# Design review: a helical minibinder for a CdiI immunity protein domain from Actinopolyspora

The target is a CdiI immunity protein domain-containing protein from Actinopolyspora; such proteins protect bacteria from the toxins of contact-dependent growth inhibition. The surface covered by the binder is largely acidic, with many aspartates and glutamates on its helices and loops. Set among them are a few aromatic and aliphatic side chains and an occasional arginine.

Target sequence: MNEENAFETRFREAQLEDGHWRTASTDDYLAMWRELVALCEDGYDDITDEYEFDLQARDALEIALNDPALNEHEEISELRARVFEIDARIRDILCDHPVKNPDSHPWWNCYIPRFGRRDFAEDVYSRYGLSIRIVD

Starting binder, 89 residues: MSEKEARRRERLEYALEFLRDYFPGDPRLRRLYSELVEAGLENRELRRLLYRIVFFIERNGGRPRRGSRRLRDLLRRLFSRLRRFRRRR

The two are predicted to dock like this:
Amino acid sequence: MNEENAFETRFREAQLEDGHWRTASTDDYLAMWRELVALCEDGYDDITDEYEFDLQARDALEIALNDPALNEHEEISELRARVFEIDARIRDILCDHPVKNPDSHPWWNCYIPRFGRRDFAEDVYSRYGLSIRIVD
Amino acid sequence: MSEKEARRRERLEYALEFLRDYFPGDPRLRRLYSELVEAGLENRELRRLLYRIVFFIERNGGRPRRGSRRLRDLLRRLFSRLRRFRRRR
């Protein structure tokens, strides 16, 4: 059965209104966010531009969590809980010093993991002047 | 293909599809799509430039003519880098 419910329909509309070109389901964005966090826990392995690209999944989830129409749906509580569970994992590994102004950027985009693979760590240093631990 | 390379391809495809839709009057983005994907997989600087264009658009959403000139210059630089990459075969 290929039924799209009202929550997912509004989710897609909210993404398009914010200017996101490609839309996916809430489950798809949760999987993307979870996958990024798991990669960070093992050591993110690409450059900072790739990292910022991957963070877009969390941006999409935030749009949904703040959408007034979606917040009238009972499904929002489960979505929030699942997002916050993944958030807690990466918050445990972020540096405590921001690399962007936290007043104008969300927390996932202000703070960099304290460790990463060589390509990531070197690019973090090149871009931000921040030394993080290299994991092999 | 490694997982890292697969993720790079996915990002490149997303970025190029975004740019094709944003610049519907530029046939190069459609005509050279496969070449840009393959070049981006192998050329770090071309990949960074592509992402920089996408991020600029998303953060500034159709800005005034000054932003438009900047976008056109960035796009011109993207295709210039692609041309240099293709000539090095």
């Amino acid at each position: 059965m290929n039924e799209e419910n009202a929550f997912e329909t509004r989710f897609r509309e909210a993404q398009l209104e914010d200017g996101h070109w490609r839309t996916a389901s809430t489950d798809d964005y949760l999987a993307m966010w979870r996958e990024l966090v798991a990669l960070c826990e093992d050591g993110y392995d690409d450059i900072t531009d790739e990292y910022e690209f991957d963070l877009q999944a969390r941006d999409a989830l935030e749009i949904a969590l703040n959408d007034p129409a979606l917040n009238e749906h009972e499904e929002i509580s489960e979505l929030r809980a699942r997002v916050f569970e993944i958030d807690a994992r990466i918050r445990d590994i972020l540096c405590d010093h921001p690399v962007k102004n936290p007043d104008s950027h969300p927390w996932w985009n202000c703070y960099i993991p304290r460790f990463g693979r060589r390509d990531f760590a070197e690019d973090v240093y090149s871009r931000y002047g921040l030394s993080i631990r290299i994991v092999d | 293909m490694s997982e890292k390379e697969a993720r790079r391809r996915e990002r490149l495809e997303y970025a190029l599809e975004f740019l094709r839709d944003y610049f519907p009057g530029d046939p190069r983005l459609r005509r050279l799509y496969s070449e840009l994907v393959e070049a981006g997989l192998e050329n770090r600087e071309l990949r960074r430039l592509l992402y920089r264009i996408v991020f600029f658009i998303e953060r500034n959403g159709g800005r005034p003519r000054r932003g438009s000139r900047r976008l056109r210059d960035l796009l011109r630089r993207l295709f210039s880098r692609l041309r240099r990459f293709r000539r090095r075969r």

No binding was measured: each structure is a model, and each effect reported here rests on how a structure prediction model rated the interface.

In the starting model, helices 1 and 3 of the binder make the contact. On helix 1, binder Lys4, Arg7, Arg8 and Arg11 meet target Asp45, Asp46, Glu50, Asp54 and Asp119, while Tyr14 and Phe18 lie against target Trp21, with Tyr14 also touching Phe53. On helix 3, Arg44, Arg47 and Arg48 face target Asp49, Glu50 and Asp123, and Tyr51 and Phe55 reach Phe53.

1. Tyr14Trp, on helix 1, was predicted to improve binding plainly, and it became the baseline. Tyr14 had touched target Trp21, Arg22 and Phe53; Trp14 kept Arg22 and Phe53 but let go of Trp21. A less polar aromatic ring may simply have suited the place beside Phe53 better.

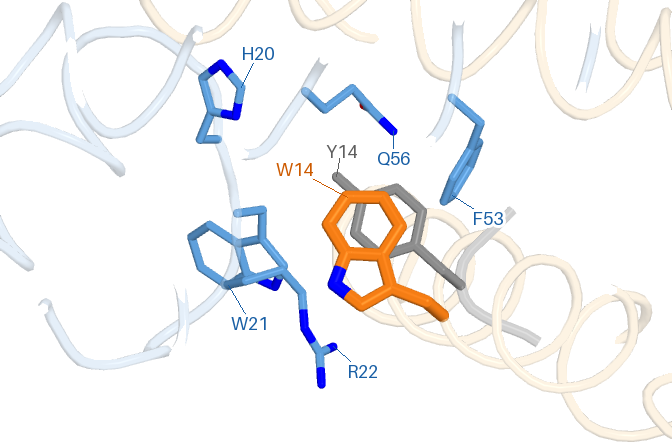
Close-up of Tyr14Trp, with the old side chain in gray, the new one in orange and target His20, Trp21, Arg22, Phe53 and Gln56 in blue. Throughout, dashed lines are the polar contacts of just the one model drawn; only those that persist from model to model count as bonds in the text.

2. Glu58Leu, on helix 3, was predicted to leave binding about the same, so the baseline stood. Glu58 had sat only loosely near target Asp18, Gly19, His20 and Gln56, whereas Leu58 packed against target Trp21. Binder Arg44 lost its salt bridges with target Asp49 and Asp123, which may have offset the new nonpolar contact.

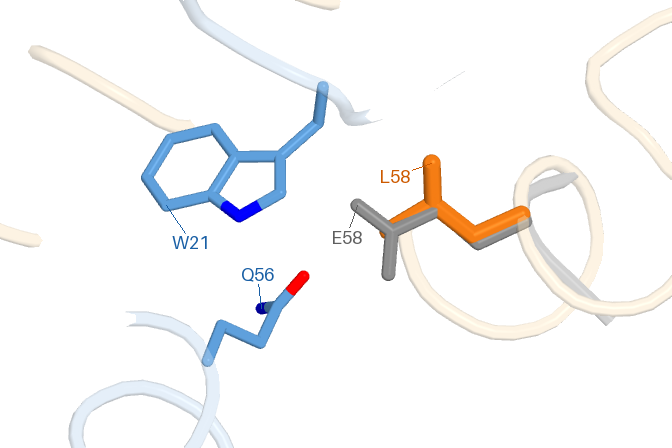
Close-up of Glu58Leu, with target Trp21 and Gln56.

3. Arg11Lys + Glu58Leu brought no clear change in predicted binding, and the baseline was kept. On helix 1, Arg11 had bonded to target Tyr44 and Asp54 and lain against Glu50 and Phe53. Lys11 gave up Tyr44 but held Phe53 and formed salt bridges with Glu50 and Asp54, probably because it carries the same positive charge. Leu58 again met target Trp21.

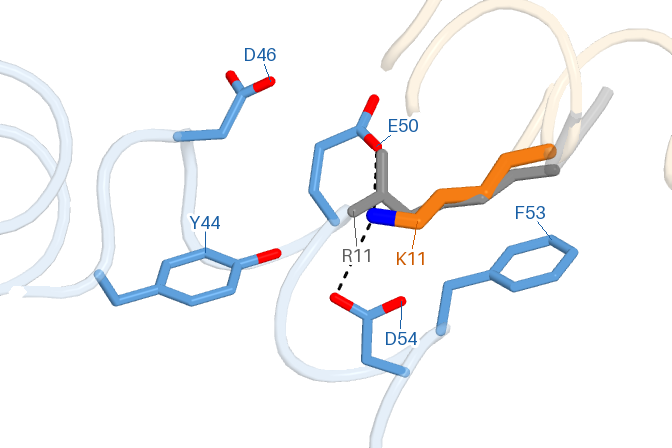
Close-up of Arg11Lys, with target Tyr44, Asp46, Glu50, Phe53 and Asp54.

4. Lys4His + Arg44Tyr was predicted to impair binding severely, and the baseline stayed. Lys4, on helix 1, had hydrogen-bonded to the backbone of target Asp45 and paired with Asp119; His4 touched target Asp27 instead. Arg44, on helix 3, had paired with target Asp49 and Asp123, while Tyr44 lay against Glu35 and Leu39. The binder docked differently, perhaps because positive charge facing the acidic surface was reduced. The two swaps cannot be told apart.

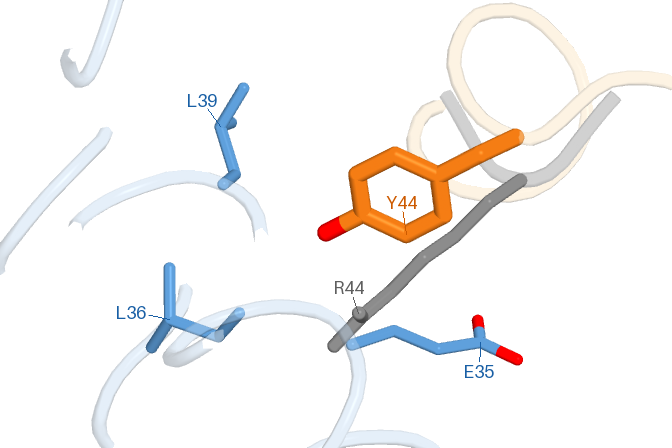
Close-up of Arg44Tyr, with target Glu35, Leu36 and Leu39.

5. Trp14Asp + Arg47Tyr was also predicted to weaken binding by a large margin, so neither swap was kept. Asp14 formed a salt bridge with target Arg22 but lost Phe53. On helix 3, Arg47 had paired with target Glu50; Tyr47 kept a hydrogen bond there and touched Ile47. The binder shifted, and its Ala15 left Phe53. An acidic side chain is a poor substitute for an aromatic one beside Phe53, a likely part of the loss, though Arg47Tyr may share the blame.

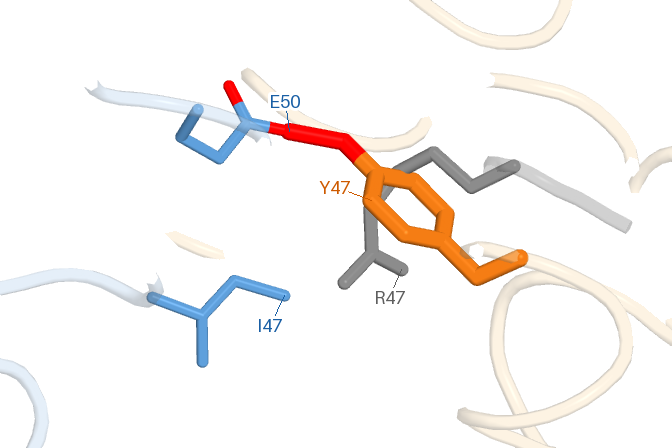
Close-up of Arg47Tyr, with target Ile47 and Glu50.

6. Arg11Leu + Arg44Lys led to a much poorer prediction, and the baseline was unchanged. Arg11 had met target Tyr44, Glu50, Phe53 and Asp54, and Arg44 had met Ile47, Asp49 and Asp123. The model could not place this variant reliably, so its new contacts cannot be read. Leu11 cannot form the salt bridge to Asp54, a plausible contributor, but the pair was never separated.

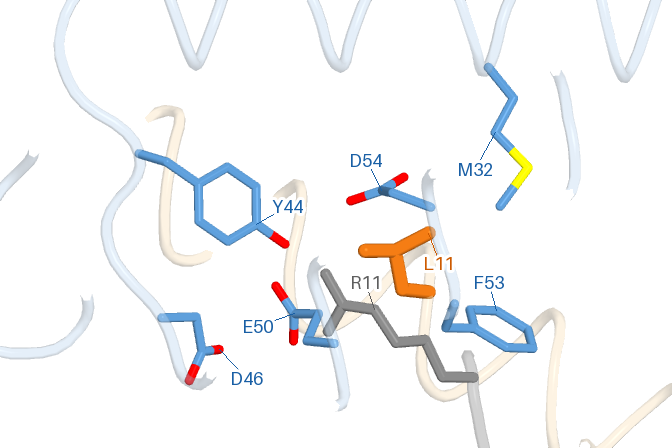
Close-up of Arg11Leu, with target Met32, Tyr44, Asp46, Glu50, Phe53 and Asp54.

7. Phe55Val + Glu58Leu, both on helix 3, was predicted to improve binding plainly, and both swaps entered the baseline. Phe55 had touched target Glu52, Phe53 and Gln56; Val55 kept the first two. Leu58 now packed against target His20 and Gln56. Since Glu58Leu alone had changed little, the gain seems to need Val55, perhaps because a smaller side chain there leaves its neighbours more room. Whether Val55 would suffice by itself is unknown.

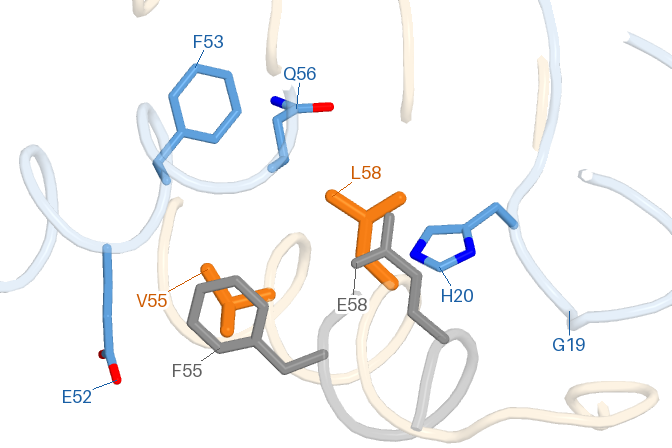
Close-up of Phe55Val and Glu58Leu, with target Gly19, His20, Glu52, Phe53 and Gln56.

8. Arg47Tyr + Tyr51His, on helix 3, was predicted to be far worse for binding, leaving the baseline in place. Arg47 had formed salt bridges with target Asp46 and Glu50. Tyr51 had hydrogen-bonded to Glu50 and packed on Asp49 and Phe53. No reliable placement emerged for the variant. Losing the positive charge at 47 may have hurt, but Tyr51His came with it.

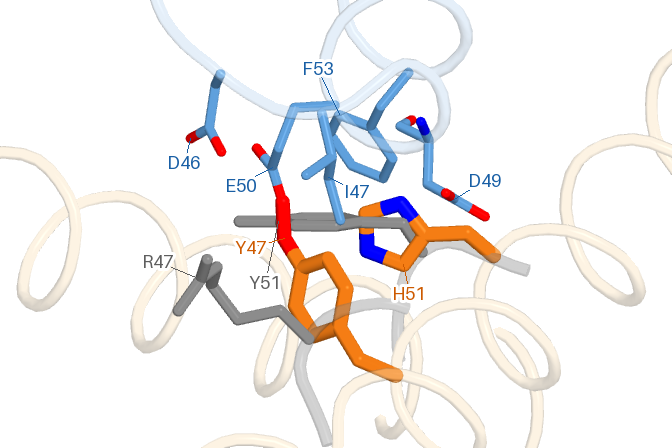
Close-up of Tyr51His and Arg47Tyr, with target Asp46, Ile47, Asp49, Glu50 and Phe53.

9. Arg11Phe + Phe18Tyr, on helix 1, was predicted to impair binding greatly, and the baseline held. Arg11 had reached target Tyr44, Asp46, Glu50, Phe53 and Asp54; Phe11 kept only Phe53. Phe18 had packed on target Trp21, but Tyr18 found no lasting partner, and the binder shifted. The lost charge at 11 is a likely factor, although Phe18Tyr could also have contributed.

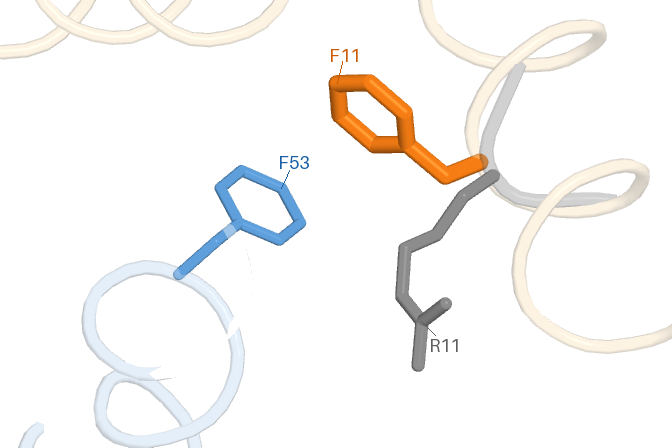
Close-up of Arg11Phe, with target Phe53.

10. Trp14Phe was predicted to make little difference, so Trp14 remained in the baseline. Trp14 had touched target Met32, Phe53 and Gln56, and Phe14 kept all but Gln56. An aromatic, largely nonpolar ring was still there beside Phe53, which probably explains the small effect.

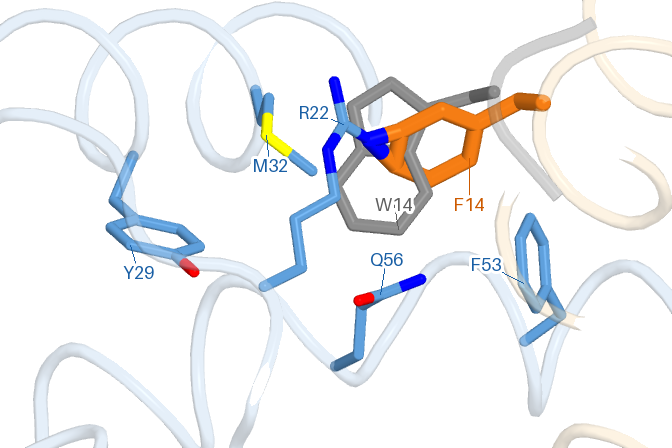
Close-up of Trp14Phe, with target Arg22, Tyr29, Met32, Phe53 and Gln56.

11. Gly62Phe, in the loop after helix 3, was predicted to leave binding essentially unchanged, and the baseline kept Gly62. The glycine had shared backbone hydrogen bonds with target Asp18 and Gly19; Phe62 merely came near Gly19. Those bonds apparently mattered little to the prediction.

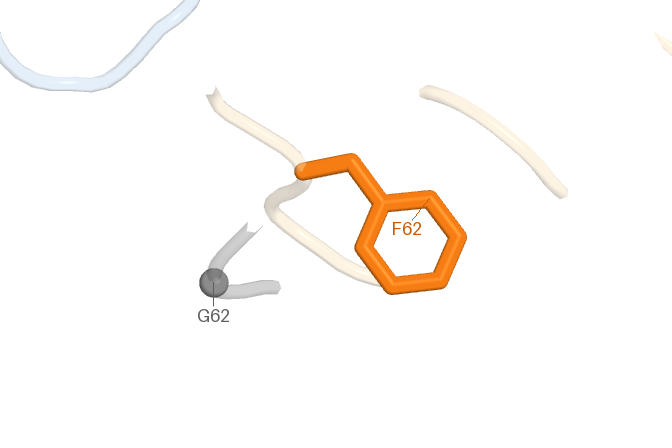
Close-up of Gly62Phe, where no target residue is close enough to be drawn.

12. Arg7Lys + Tyr22Asp, on helix 1, was predicted to impair binding plainly, and the baseline was retained. Arg7 had paired with target Asp45 and packed on Leu39, while Lys7 paired with Glu35. Tyr22 had lain against target Trp21, but Asp22 had no steady contact. Replacing an aromatic ring with an acidic group beside Trp21 is a probable cost; the share owed to Arg7Lys is unknown.

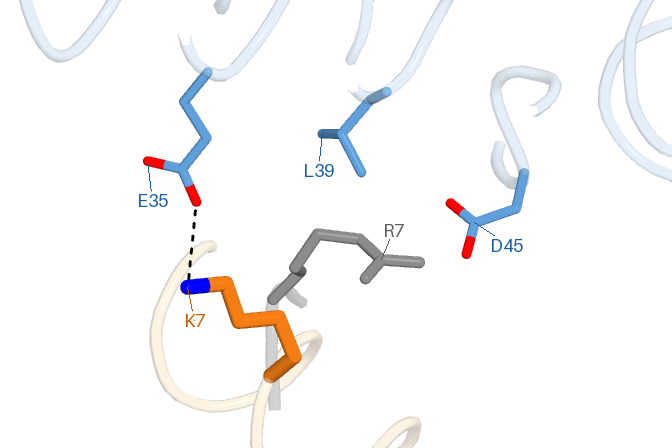
Close-up of Arg7Lys, with target Glu35, Leu39 and Asp45.

13. Lys4Tyr + Arg48Lys produced a far weaker predicted interface, and the baseline was left alone. Lys4 had bonded to the backbone of target Asp45 and formed a salt bridge with Asp119. Arg48, on helix 3, had paired with target Asp49 and Asp123. The variant had no dependable placement. Tyr4 lacks the positive charge of Lys4, which may be the larger loss, since Lys48 keeps its charge.

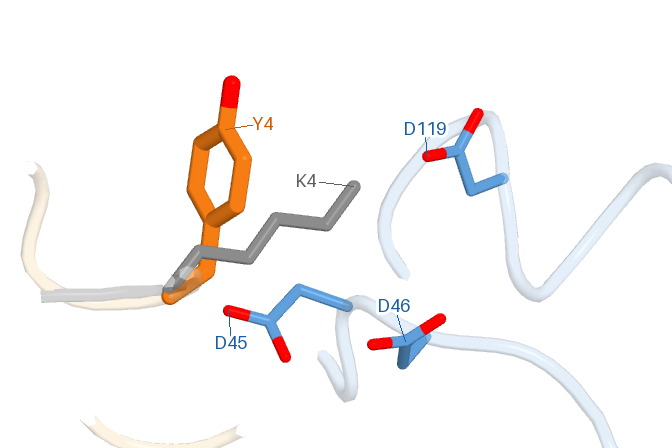
Close-up of Lys4Tyr, with target Asp45, Asp46 and Asp119.

14. Val37Leu + Pro64Leu was predicted to improve binding plainly, and both swaps joined the baseline. Position 37 is on helix 2 and position 64 in a loop; neither touched the target before or after. Elsewhere, binder Glu17 gained a salt bridge with target Arg22, while Arg11 lost bonds to Tyr44 and Glu50. These mixed changes do not explain the gain, nor can it be assigned to either swap.

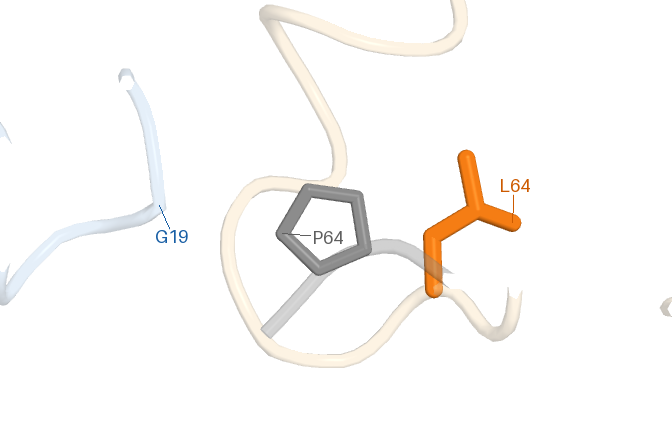
Close-up of Pro64Leu, with target Gly19.

15. Asp21Glu, on helix 1, was predicted to have almost no effect, so the baseline kept Asp21. Asp21 had packed on target Trp21 and formed a salt bridge with Arg22. Glu21 lost the first contact and kept the second, as expected of a side chain with the same negative charge.

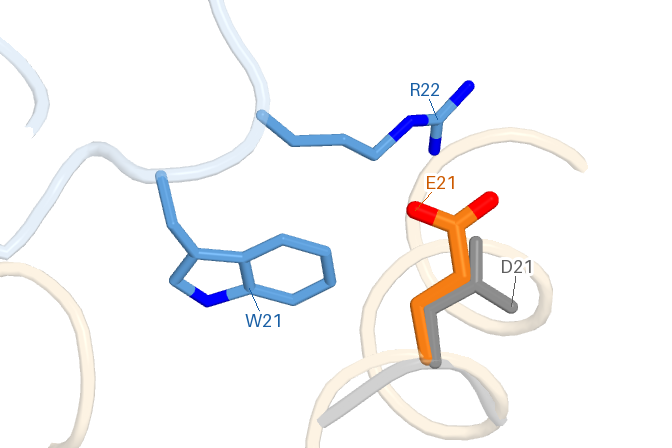
Close-up of Asp21Glu, with target Trp21 and Arg22.

16. Arg11Lys + Gly62Pro was predicted to bind about as well as the baseline, which did not change. Lys11 held target Glu50, Phe53 and Asp54, with salt bridges to both acids, consistent with its retained charge. Pro62 packed on target Asp18 and Gly19, which Gly62 had only approached.

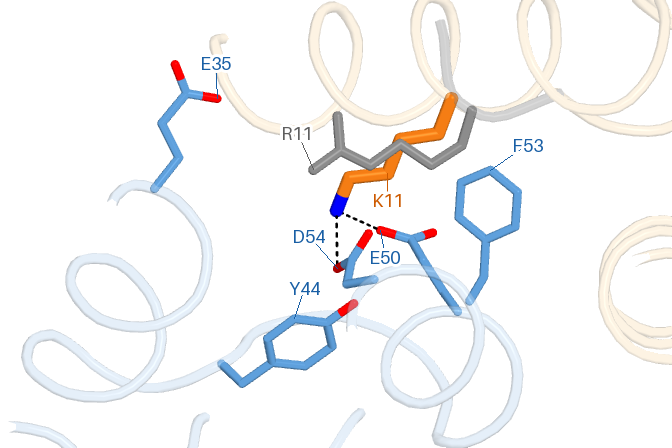
Close-up of Arg11Lys, with target Glu35, Tyr44, Glu50, Phe53 and Asp54.

17. Trp14Arg + Tyr22Leu was predicted to impair binding plainly, and the baseline stood. Arg14 kept target Phe53 and gained a salt bridge with Glu35 but lost Gln56. Leu22 still packed on target Trp21, as Tyr22 had. Both swaps removed an aromatic ring, a possible cause that the pair cannot assign to one position.

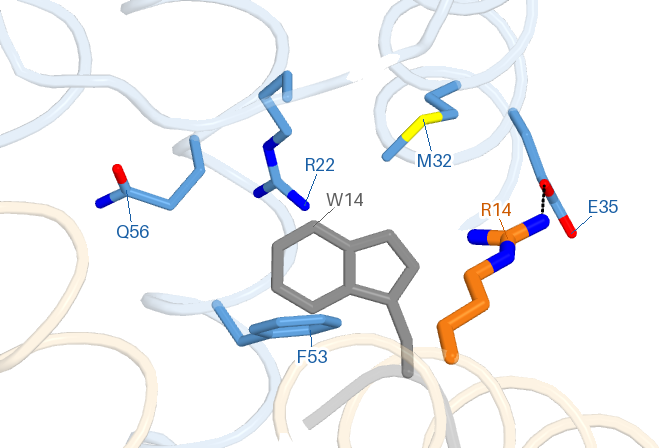
Close-up of Trp14Arg, with target Arg22, Met32, Glu35, Phe53 and Gln56.

18. Gly62Pro + Arg76Ser was predicted to be neutral, and the baseline was kept. Pro62 packed on target Asp18. Position 76, on helix 4, had no steady target contact with either residue, so a small effect there is unsurprising.

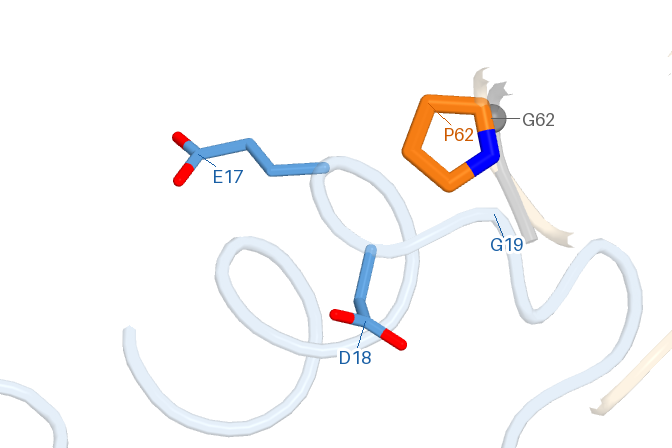
Close-up of Gly62Pro, with target Glu17, Asp18 and Gly19.

19. Lys4Met + Val55Ile was predicted to impair binding plainly, so neither was adopted. Met4 still touched target Asp45 but lost the hydrogen bond to its backbone and the salt bridge with Asp119. Ile55 kept Val55's contacts with target Glu52 and Phe53. The lost charge at position 4 is the likelier cause, though not an isolated one.

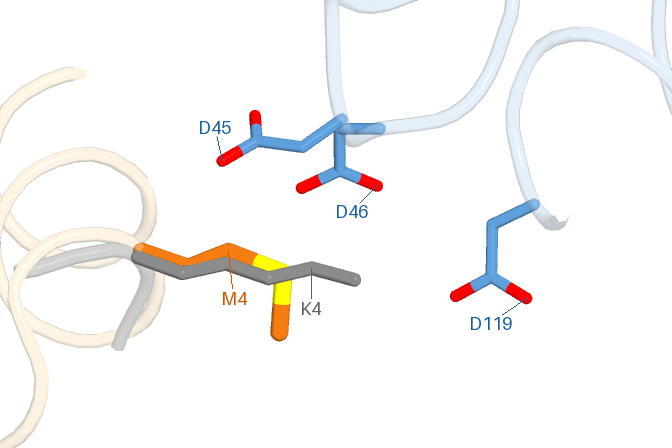
Close-up of Lys4Met, with target Asp45, Asp46 and Asp119.

The best design overall was the baseline set by Val37Leu + Pro64Leu, which also carries Tyr14Trp, Phe55Val and Glu58Leu. It is predicted to bind far better than the starting design.

Final binder: MSEKEARRRERLEWALEFLRDYFPGDPRLRRLYSELLEAGLENRELRRLLYRIVVFILRNGGRLRRGSRRLRDLLRRLFSRLRRFRRRR

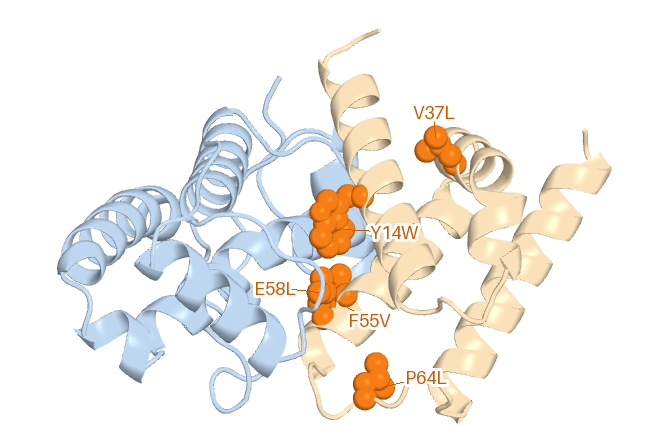
The whole final complex, with the target in pale blue, the binder in pale orange and the side chains that differ from the start as orange spheres.

What this target wants, as far as the predictions show, is a positively charged binder face with a nonpolar, partly aromatic strip. At position 4 they favor lysine, facing target Asp45 and Asp119: histidine, tyrosine and methionine all fared worse, though always beside another swap. Position 11 needs a positive charge near target Glu50 and Asp54. Lysine served about as well as arginine, while leucine and phenylalanine came with large losses, again in pairs. Arginine is the safer choice at 44 and 47, where every swap tried accompanied a large loss.

Beside target Phe53, position 14 favors tryptophan or phenylalanine; aspartate and arginine appeared only in weaker variants. Tyrosine at 22 is worth keeping against target Trp21, with the same caution about paired swaps. Valine at 55 with leucine at 58 is the favored combination near target Phe53, His20 and Gln56. Position 62 tolerated phenylalanine and proline, and position 21 accepted either acid.

The predictions advise against removing positive charge opposite the target's acids, or putting an acidic side chain against its aromatic ones. Leucines at 37 and 64 are worth keeping as a pair, though their contacts do not show why.